Target, a DUF4265 domain-containing protein from Pedobacter: MIELTYFVEGSSEPEVYQVIQFNPGEPWQLVNGDEVIGTLDNEYGLWNLRSWVAVPDGLATGIGRLIENQHFNKLPALISRRWSAYIQQVVMISDAEYLVICVEGIDLERFEKVFSGSIAELVKDEWKIRFRVYDALMGNDFEVLVN

Starting design, a 92-residue helical minibinder: SELERRRRAVEELLERVEDEAMRELGRGEYTGRELLDRVLAVFARHGVEGRLLRLFLAELVPPDAELTPREVRKNIVVFSAFARYYVIRRLQ

Folding the sequences together gives this model.
């Protein structure tokens, strides 16, 4: 379970929302005043807010930026930097699933030991996260589960 | 649980579907549009289809991008991973 607090920017009065994701990959529940008032999800990079009460303009974008600034959104860059000689691309499928694509010439079996031994050091999130790592030709892969 | 069994079945299905797409298309060169259409045809043969699925996958690759075989194989993996995520989300 992840709970985030969003403070509305530029408001003369403090407006505060919580967003809660109970399980990885589920829509975020939008909360105001201890009541669930809607949901927020991301479909292919677009934040969609569904609320049955009136909300400030730009709320979906503001909360979406808050979520995107979380550690799980920083993982692709952290992973690429940690193994810059080995990795050409990291694709975030969701907050619980990442694809990692190696450069040519990497011994994937050896990299499996290195990656598996160290990836948990980069993960600060508490839910189960799947990393699937591919060679440059996309012909071979291995999987690591963290948490 | 019943939900966990359904999730596992979807994962196994999408692995088979990805492998089929890889065998059929993974050595070709296509534009993004051509690849999307061909991958969706493979998905549909296995019952993985939907108007919203097409719309979502279309945002993942520029339609006029000319893709090398390596890029084609990468996009097959990405399309399959998003399709699996999409289908699993609809089970709940």
């Amino acid at each position: 379970m992840i709970e985030l607090t969003y403070f509305v920017e530029g408001s003369s009065e403090p407006e505060v929302y919580q967003v809660i994701q109970f399980n990885p990959g589920e829509p975020w529940q939008l909360v105001n005043g201890d009541e669930v008032i809607g949901t927020l999800d991301n479909e292919y990079g677009l934040w969609n807010l569904r609320s049955w009460v009136a909300v400030p303009d730009g709320l979906a974008t503001g909360i979406g930026r808050l979520i995107e600034n979380q550690h799980f959104n920083k993982l692709p860059a952290l992973i690429s930097r940690r193994w810059s000689a080995y990795i050409q691309q990291v694709v975030m499928i969701s907050d619980a699933e990442y694809l990692v694509i190696c450069v040519e010439g990497i011994d994937l079996e050896r990299f499996e030991k290195v990656f598996s031994g160290s990836i948990a050091e980069l993960v600060k999130d508490e839910w189960k996260i799947r990393f699937r790592v591919y060679d440059a030709l996309m012909g071979n892969d291995f999987e690591v589960l963290v948490n | 649980s019943e939900l966990e069994r359904r999730r596992r079945a979807v994962e196994e299905l999408l692995e088979r579907v990805e492998d089929e797409a890889m065998r059929e298309l993974g050595r070709g060169e296509y534009t993004g549009r051509e690849l999307l259409d061909r991958v969706l045809a493979v998905f549909a043969r296995h019952g993985v289809e939907g108007r919203l699925l097409r719309l979502f996958l279309a945002e993942l690759v520029p339609p006029d991008a000319e893709l090398t075989p390596r890029e084609v194989r990468k996009n097959i993996v990405v399309f399959s991973a998003f399709a699996r995520y999409y289908v699993i989300r609809r089970l709940q």

The site lies mostly on the target's strands and adjoining loops, where I93, I101, Y134 and M138 form a largely nonpolar surface bordered by Q89, E97 and R130. The starting binder lays helix 4 across this surface, while its helix 3 touches target Y44 and its E11, on helix 1, forms a salt bridge with target R130.

All structures and binding effects here are computed rather than measured, and may be mistaken. Each variant is compared with the parent sequence, the best design up to that point.

## Variant 1: F56->I + E59->S

Predicted affinity rises with F56->I + E59->S, both on helix 3. Previously, F56 rests against target Y44 and E59 only grazes it. The binder now shifts, placing I56 against target M1 and F22, and S59 against the same F22. Binder L52 meets target V31 and D34, and binder R51 gains a backbone hydrogen bond to that aspartate, although binder R70 loses its hydrogen bond to target Q88.

The smaller side chains may let helix 3 settle more favorably, but their contributions cannot be separated. Both replacements enter the parent sequence.

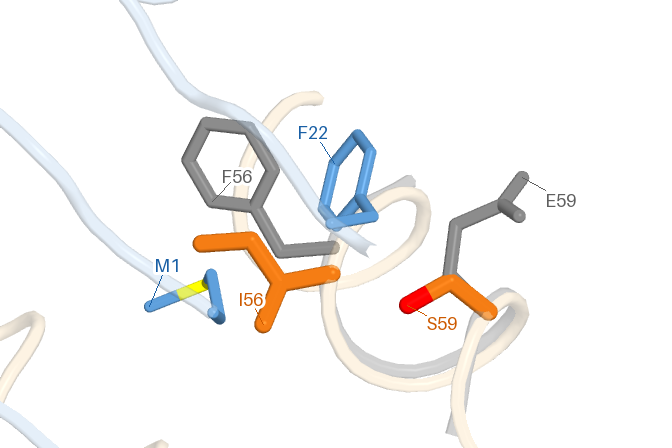
F56->I + E59->S near target M1 and F22, with the old binder overlaid on the new pose, old side chains in gray, new ones in orange and target residues in blue. The close-ups each come from a single predicted structure, whose polar contacts are dashed; a bond that most other predictions lack is treated as absent in the text.

## Variant 2: R84->Y

With R84->Y on helix 4, predicted affinity falls. The arginine sits among mixed charges, forming a salt bridge with target E97 while lying close to the positive target residues R130 and R132. Tyrosine would ease that repulsion, but it cannot pair with either charge, which may explain the loss. The variant has no reliably modelled placement, so its contacts are unknown.

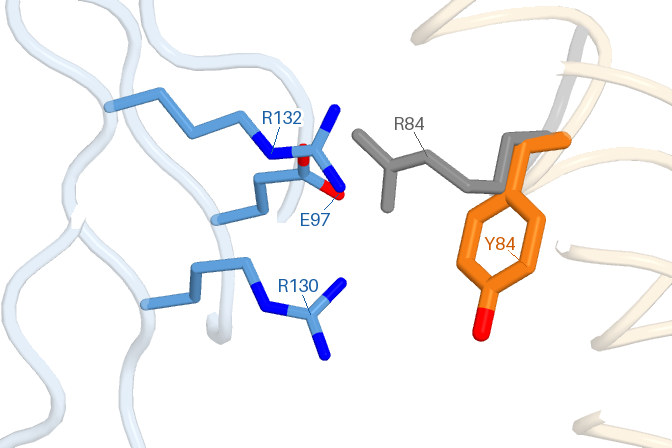
R84->Y beside target E97, R130 and R132.

## Variant 3: A81->L

A81->L, also on helix 4, makes predicted affinity fall sharply. In the parent sequence, the alanine's methyl group lies against target I93, whereas the leucine variant cannot be positioned with confidence. The helix probably passes so close to the target here that a larger side chain, even a hydrophobic one, pushes the surfaces apart.

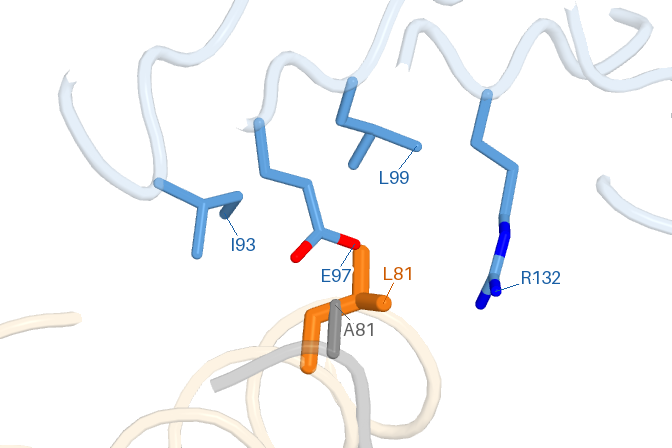
A81->L among target I93, E97, L99 and R132.

## Variant 4: L55->E + Y85->A

Predicted affinity holds about level after L55->E + Y85->A. On helix 3, L55 leans on target F22 and V36, while E55 finds no lasting partner. On helix 4, Y85 hydrogen-bonds to target E3 and covers target I93 and S94, while A85 merely brushes that isoleucine. Binder R51 and L52 also lose contacts around target V31 and D34. The contacts do not explain why these losses cost so little, and neither replacement is kept.

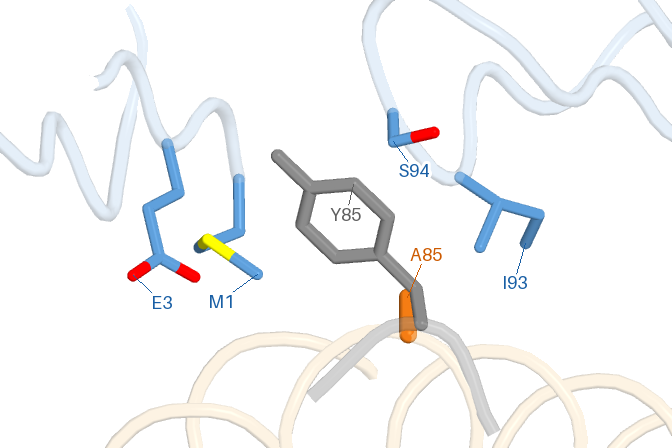
Y85->A with target M1, E3, I93 and S94.

## Variant 5: S59->W + K74->V

Combining S59->W + K74->V lowers predicted affinity. In the parent sequence, S59 touches target F22, and K74 on helix 4 lies along target I101 and M138 while hydrogen-bonding to target Q89. Lysine suits such a spot because it offers a nonpolar stem and a polar tip. Valine lacks that reach and that tip, and tryptophan may crowd helix 3. With the variant's binding geometry uncertain, either could be responsible.

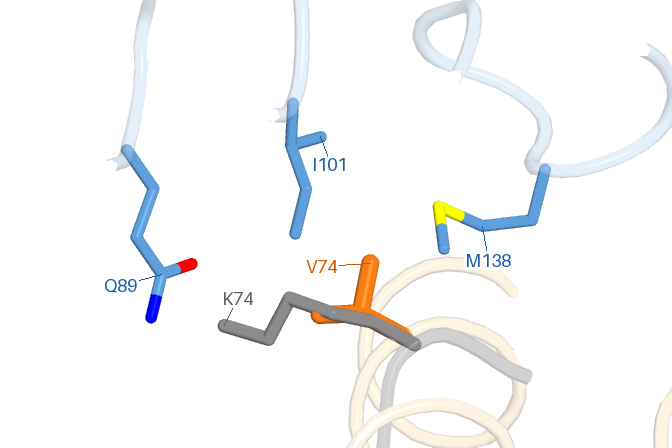
K74->V near target Q89, I101 and M138.

## Variant 6: A9->E

A9->E on helix 1 leaves predicted affinity essentially unchanged. Neither alanine nor glutamate keeps in contact with the target, which probably explains why the added charge is tolerated. Elsewhere, binder R51 loses its backbone hydrogen bond to target D34 and binder R70 leaves target A136, at no evident cost. The parent sequence retains A9.

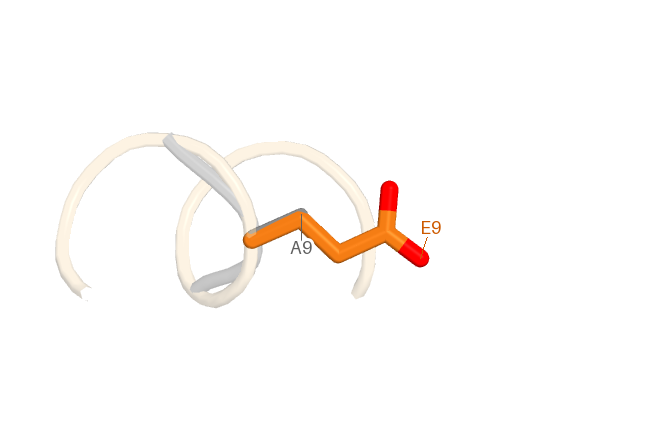
A9->E, with the old binder overlaid on the new pose and no target residue near enough to draw.

## Variant 7: S59->H + R89->L

Predicted affinity falls for S59->H + R89->L. Histidine maintains the serine's contact with target F22, and binder I56 additionally reaches target I20. Near the end of helix 4, the hydrogen bond from R89 to target T5 gives way to leucine packing against target Q18. Losing that polar link is a plausible cause, although the bulkier residue at 59 may contribute.

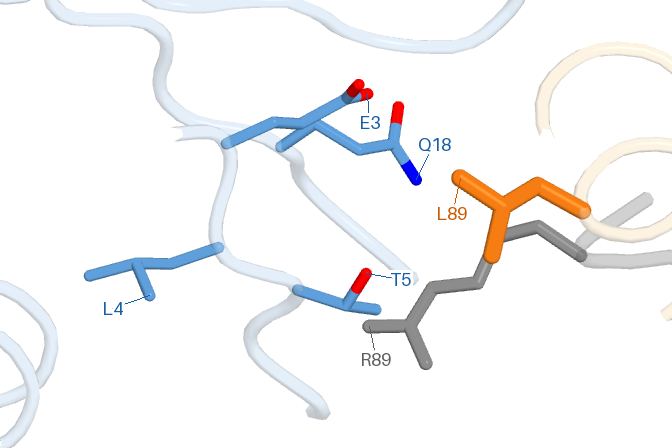
R89->L alongside target E3, L4, T5 and Q18.

## Variant 8: R84->L + Y85->F

The adjacent helix 4 replacements R84->L + Y85->F bring predicted affinity down. No dependable complex emerges, but leucine cannot reproduce the arginine's salt bridge with target E97, and phenylalanine lacks the hydroxyl for the tyrosine's hydrogen bond to target E3. Since variant 4 tolerates losing Y85 and variant 2 suffers from losing R84, the missing charge at 84 is the likelier cause.

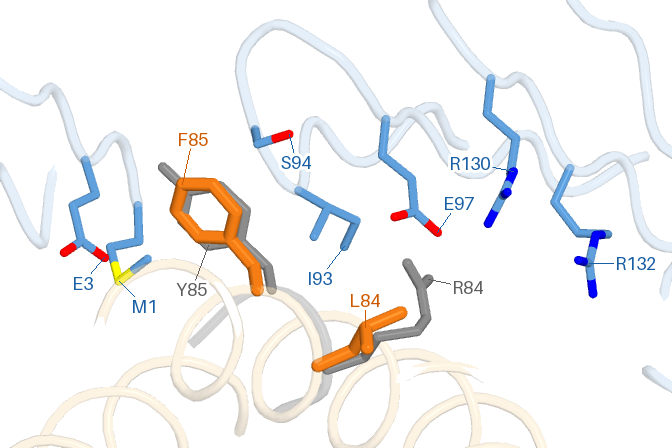
R84->L + Y85->F with target residues including E3, I93, E97 and R130.

## Variant 9: K74->F + V77->W

A steep fall in predicted affinity follows K74->F + V77->W. In the parent sequence, V77 nestles against target Y134 and M138, about one helical turn from where K74 meets target Q89, I101 and M138. The variant has no convincing placement. Two aromatic rings may overfill this space, and phenylalanine also cannot supply the lysine's hydrogen bond.

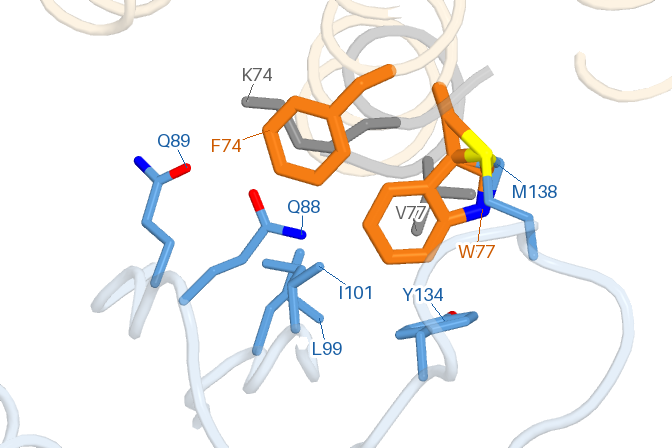
K74->F + V77->W facing target Q89, I101, Y134 and M138.

## Variant 10: V78->I

With V78->I on helix 4, predicted affinity rises. Both side chains rest on target V91, and the only difference elsewhere is that binder R70 no longer touches target A136, so no new partner accounts for the gain. Isoleucine keeps valine's branching and adds one carbon, which may fill the same hydrophobic space more snugly. I78 joins the parent sequence.

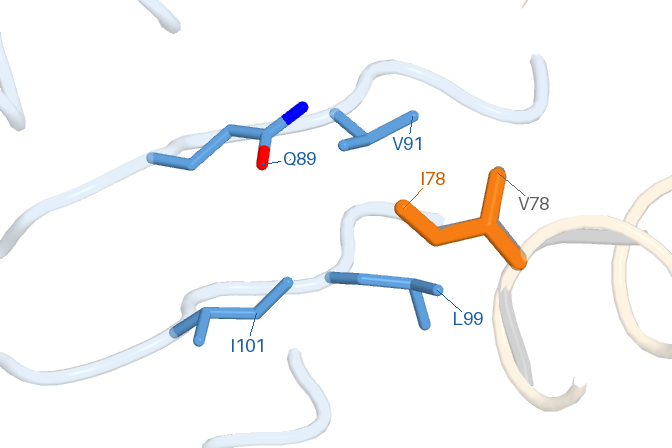
V78->I among target Q89, V91, L99 and I101.

## Variant 11: I78->M + F82->V

Predicted affinity falls a long way with I78->M + F82->V. In the parent sequence, I78 contacts target V91, and F82, a turn along helix 4, spans target M1, V91 and I93. How the variant sits is unresolved. Valine probably leaves much of the ring's hydrophobic footprint bare, and flexible methionine may fit less well than isoleucine, but neither replacement is tested alone.

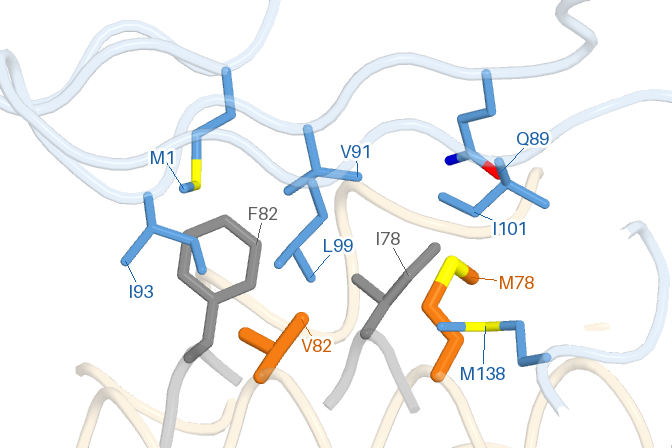
I78->M + F82->V with target residues including M1, V91 and I93.

## Variant 12: V77->Y

The single replacement V77->Y causes a large fall in predicted affinity. Valine fits against target Y134 and M138, whereas tyrosine yields no trustworthy binding arrangement. This suggests a space suited to a compact nonpolar side chain, and makes it plausible that W77 contributes to the loss in variant 9.

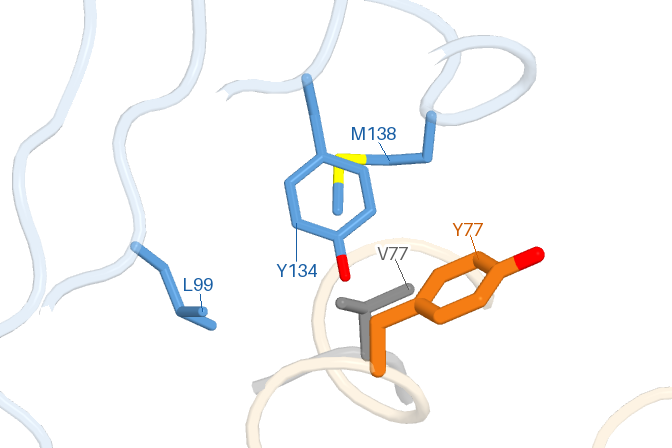
V77->Y next to target L99, Y134 and M138.

## Variant 13: S59->Y + V77->F

For S59->Y + V77->F, predicted affinity drops steeply. The parent sequence sets S59 against target F22 and V77 against target Y134 and M138, but the new rings' contacts cannot be assigned reliably. Y59 may share the blame. Still, every variant with an aromatic residue at 77 fares very poorly, pointing to bulk as the problem whether or not the ring bears a polar group.

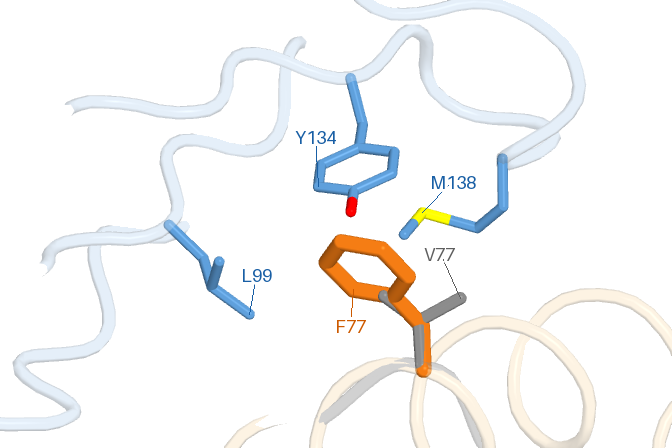
V77->F near target L99, Y134 and M138, with the variant overlaid on the parent sequence's pose.

## Variant 14: R70->N + K74->L

Predicted affinity falls when helix 4 carries R70->N + K74->L. R70 forms a salt bridge with target E104 and lies against target L137, while the shorter, neutral asparagine hardly reaches either. L74 preserves the lysine's packing with target I101 and M138 but gives up its hydrogen bond to target Q89. Nonpolar contact alone seems insufficient at this end of the helix, although the cost cannot be divided between the replacements.

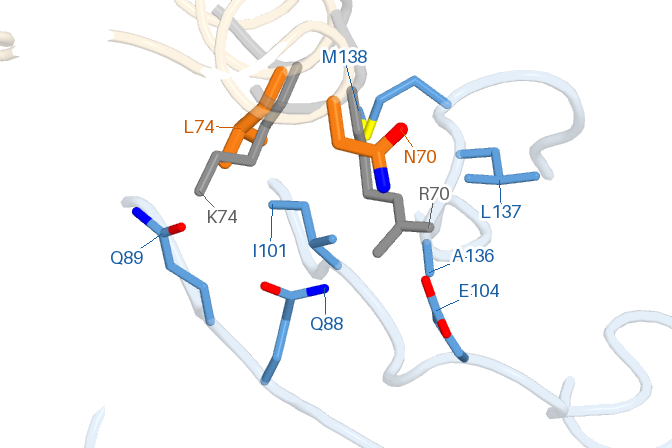
R70->N + K74->L with target Q89, I101, E104, L137 and M138.

## Variant 15: L60->Q + R84->E

L60->Q + R84->E makes predicted affinity rise sharply. On helix 3, L60 has no consistent target contact, whereas Q60 hydrogen-bonds to target N23. On helix 4, the charge reversal exchanges a salt bridge with target E97 for one with target R130. It also removes the positive charge near target R130 and R132, though E84 now lies near the negative target E97.

Helix 3 gains further contacts: R51 with target E35, L55 with target V36, and a hydrogen bond between the backbones of L52 and target D34. Better charge matching and a more firmly seated helix 3 may both contribute. The two replacements are carried forward together.

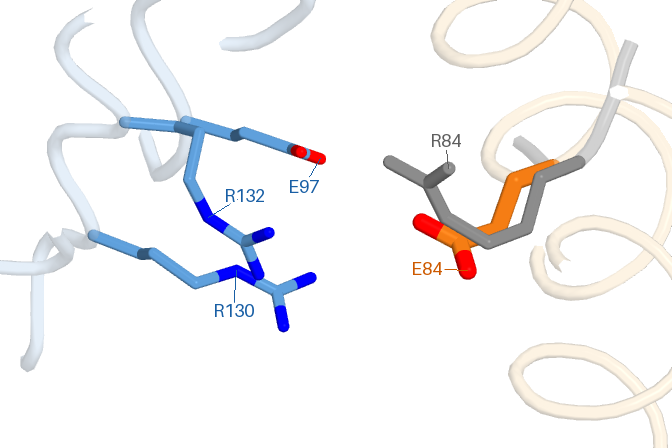
R84->E beside target E97, R130 and R132.

## Variant 16: I56->W + R89->Y

Predicted affinity falls heavily with I56->W + R89->Y. Tryptophan touches target M1 and F22 as isoleucine does, but binder R51 and L52 lose their backbone hydrogen bonds to target D34, and R51 leaves target E35. The large ring may be displacing helix 3. Meanwhile, R89's salt bridge with target E3 and hydrogen bond to target T5 disappear, and Y89 finds no stable partner. Binder R90 pairs with target E3 instead, apparently without making up the difference.

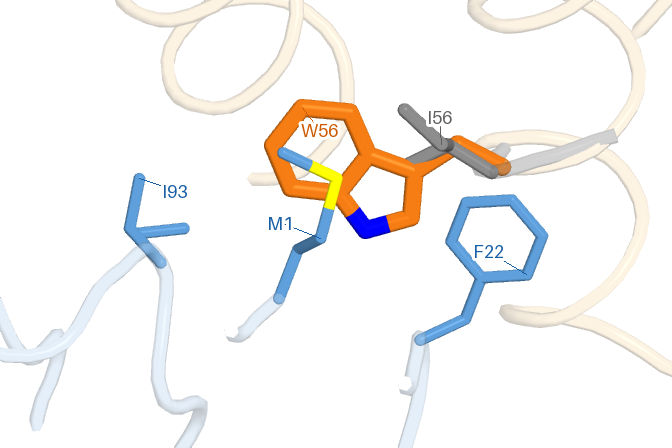
I56->W near target M1, F22 and I93.

## Variant 17: R70->H + R73->E

After R70->H + R73->E on helix 4, predicted affinity falls. H70 keeps the contact with target L137 but loses the salt bridge to target E104. R73 hydrogen-bonds to the backbone of target L137 and rests on target M138, while E73 only skims them. These target loops appear to favor long, positive hydrogen-bond donors, though the two effects are not separated.

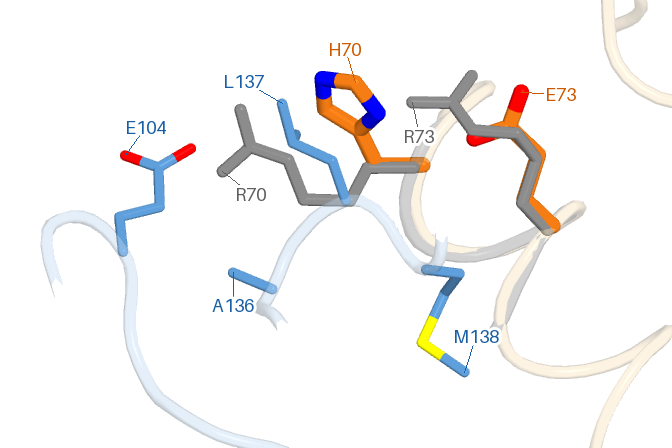
R70->H + R73->E facing target E104, A136, L137 and M138.

## The resulting design and what the target favors

The best design overall is variant 15, which carries F56->I + E59->S + L60->Q + V78->I + R84->E and has a far higher predicted affinity than the start.

Its sequence: SELERRRRAVEELLERVEDEAMRELGRGEYTGRELLDRVLAVFARHGVEGRLLRLILASQVPPDAELTPREVRKNIVIFSAFAEYYVIRRLQ

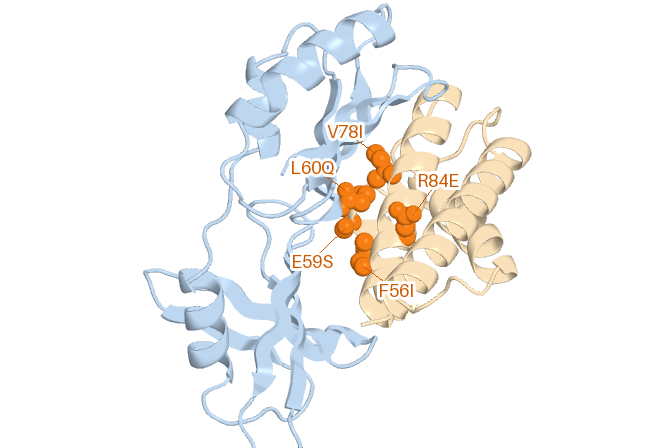
The final complex, with the target in pale blue, the binder in pale orange and side chains that differ from the start as orange spheres.

The predictions favor a closely fitted hydrophobic face on binder helix 4: compact V77 against target Y134 and M138, I78 on target V91, small A81 against target I93 and L99, and F82 across target M1, V91 and I93. Leucine at 81 and aromatic rings at 77 are the clearest things to avoid, and M78 paired with V82 is also strongly disfavored.

Around that core, they favor side chains able to reach polar partners: R70 to target E104, R73 to the backbone of target L137, K74 to target Q89, and R89 to target E3 and T5. Most of this evidence comes from paired replacements. Binder position 84 appears to need a charge, with the best result coming from glutamate facing target R130, in combination with Q60.

On helix 3, the predictions favor I56 and a small S59 against target F22, Q60 bonded to target N23, and the backbone at 51 and 52 held near target D34. Every variant that introduces a ring at 56 or 59 loses ground, though always alongside another replacement. Binder positions 9, 55 and 85 look more permissive, while the center of helix 4 seems to demand hydrophobic side chains of closely matched size.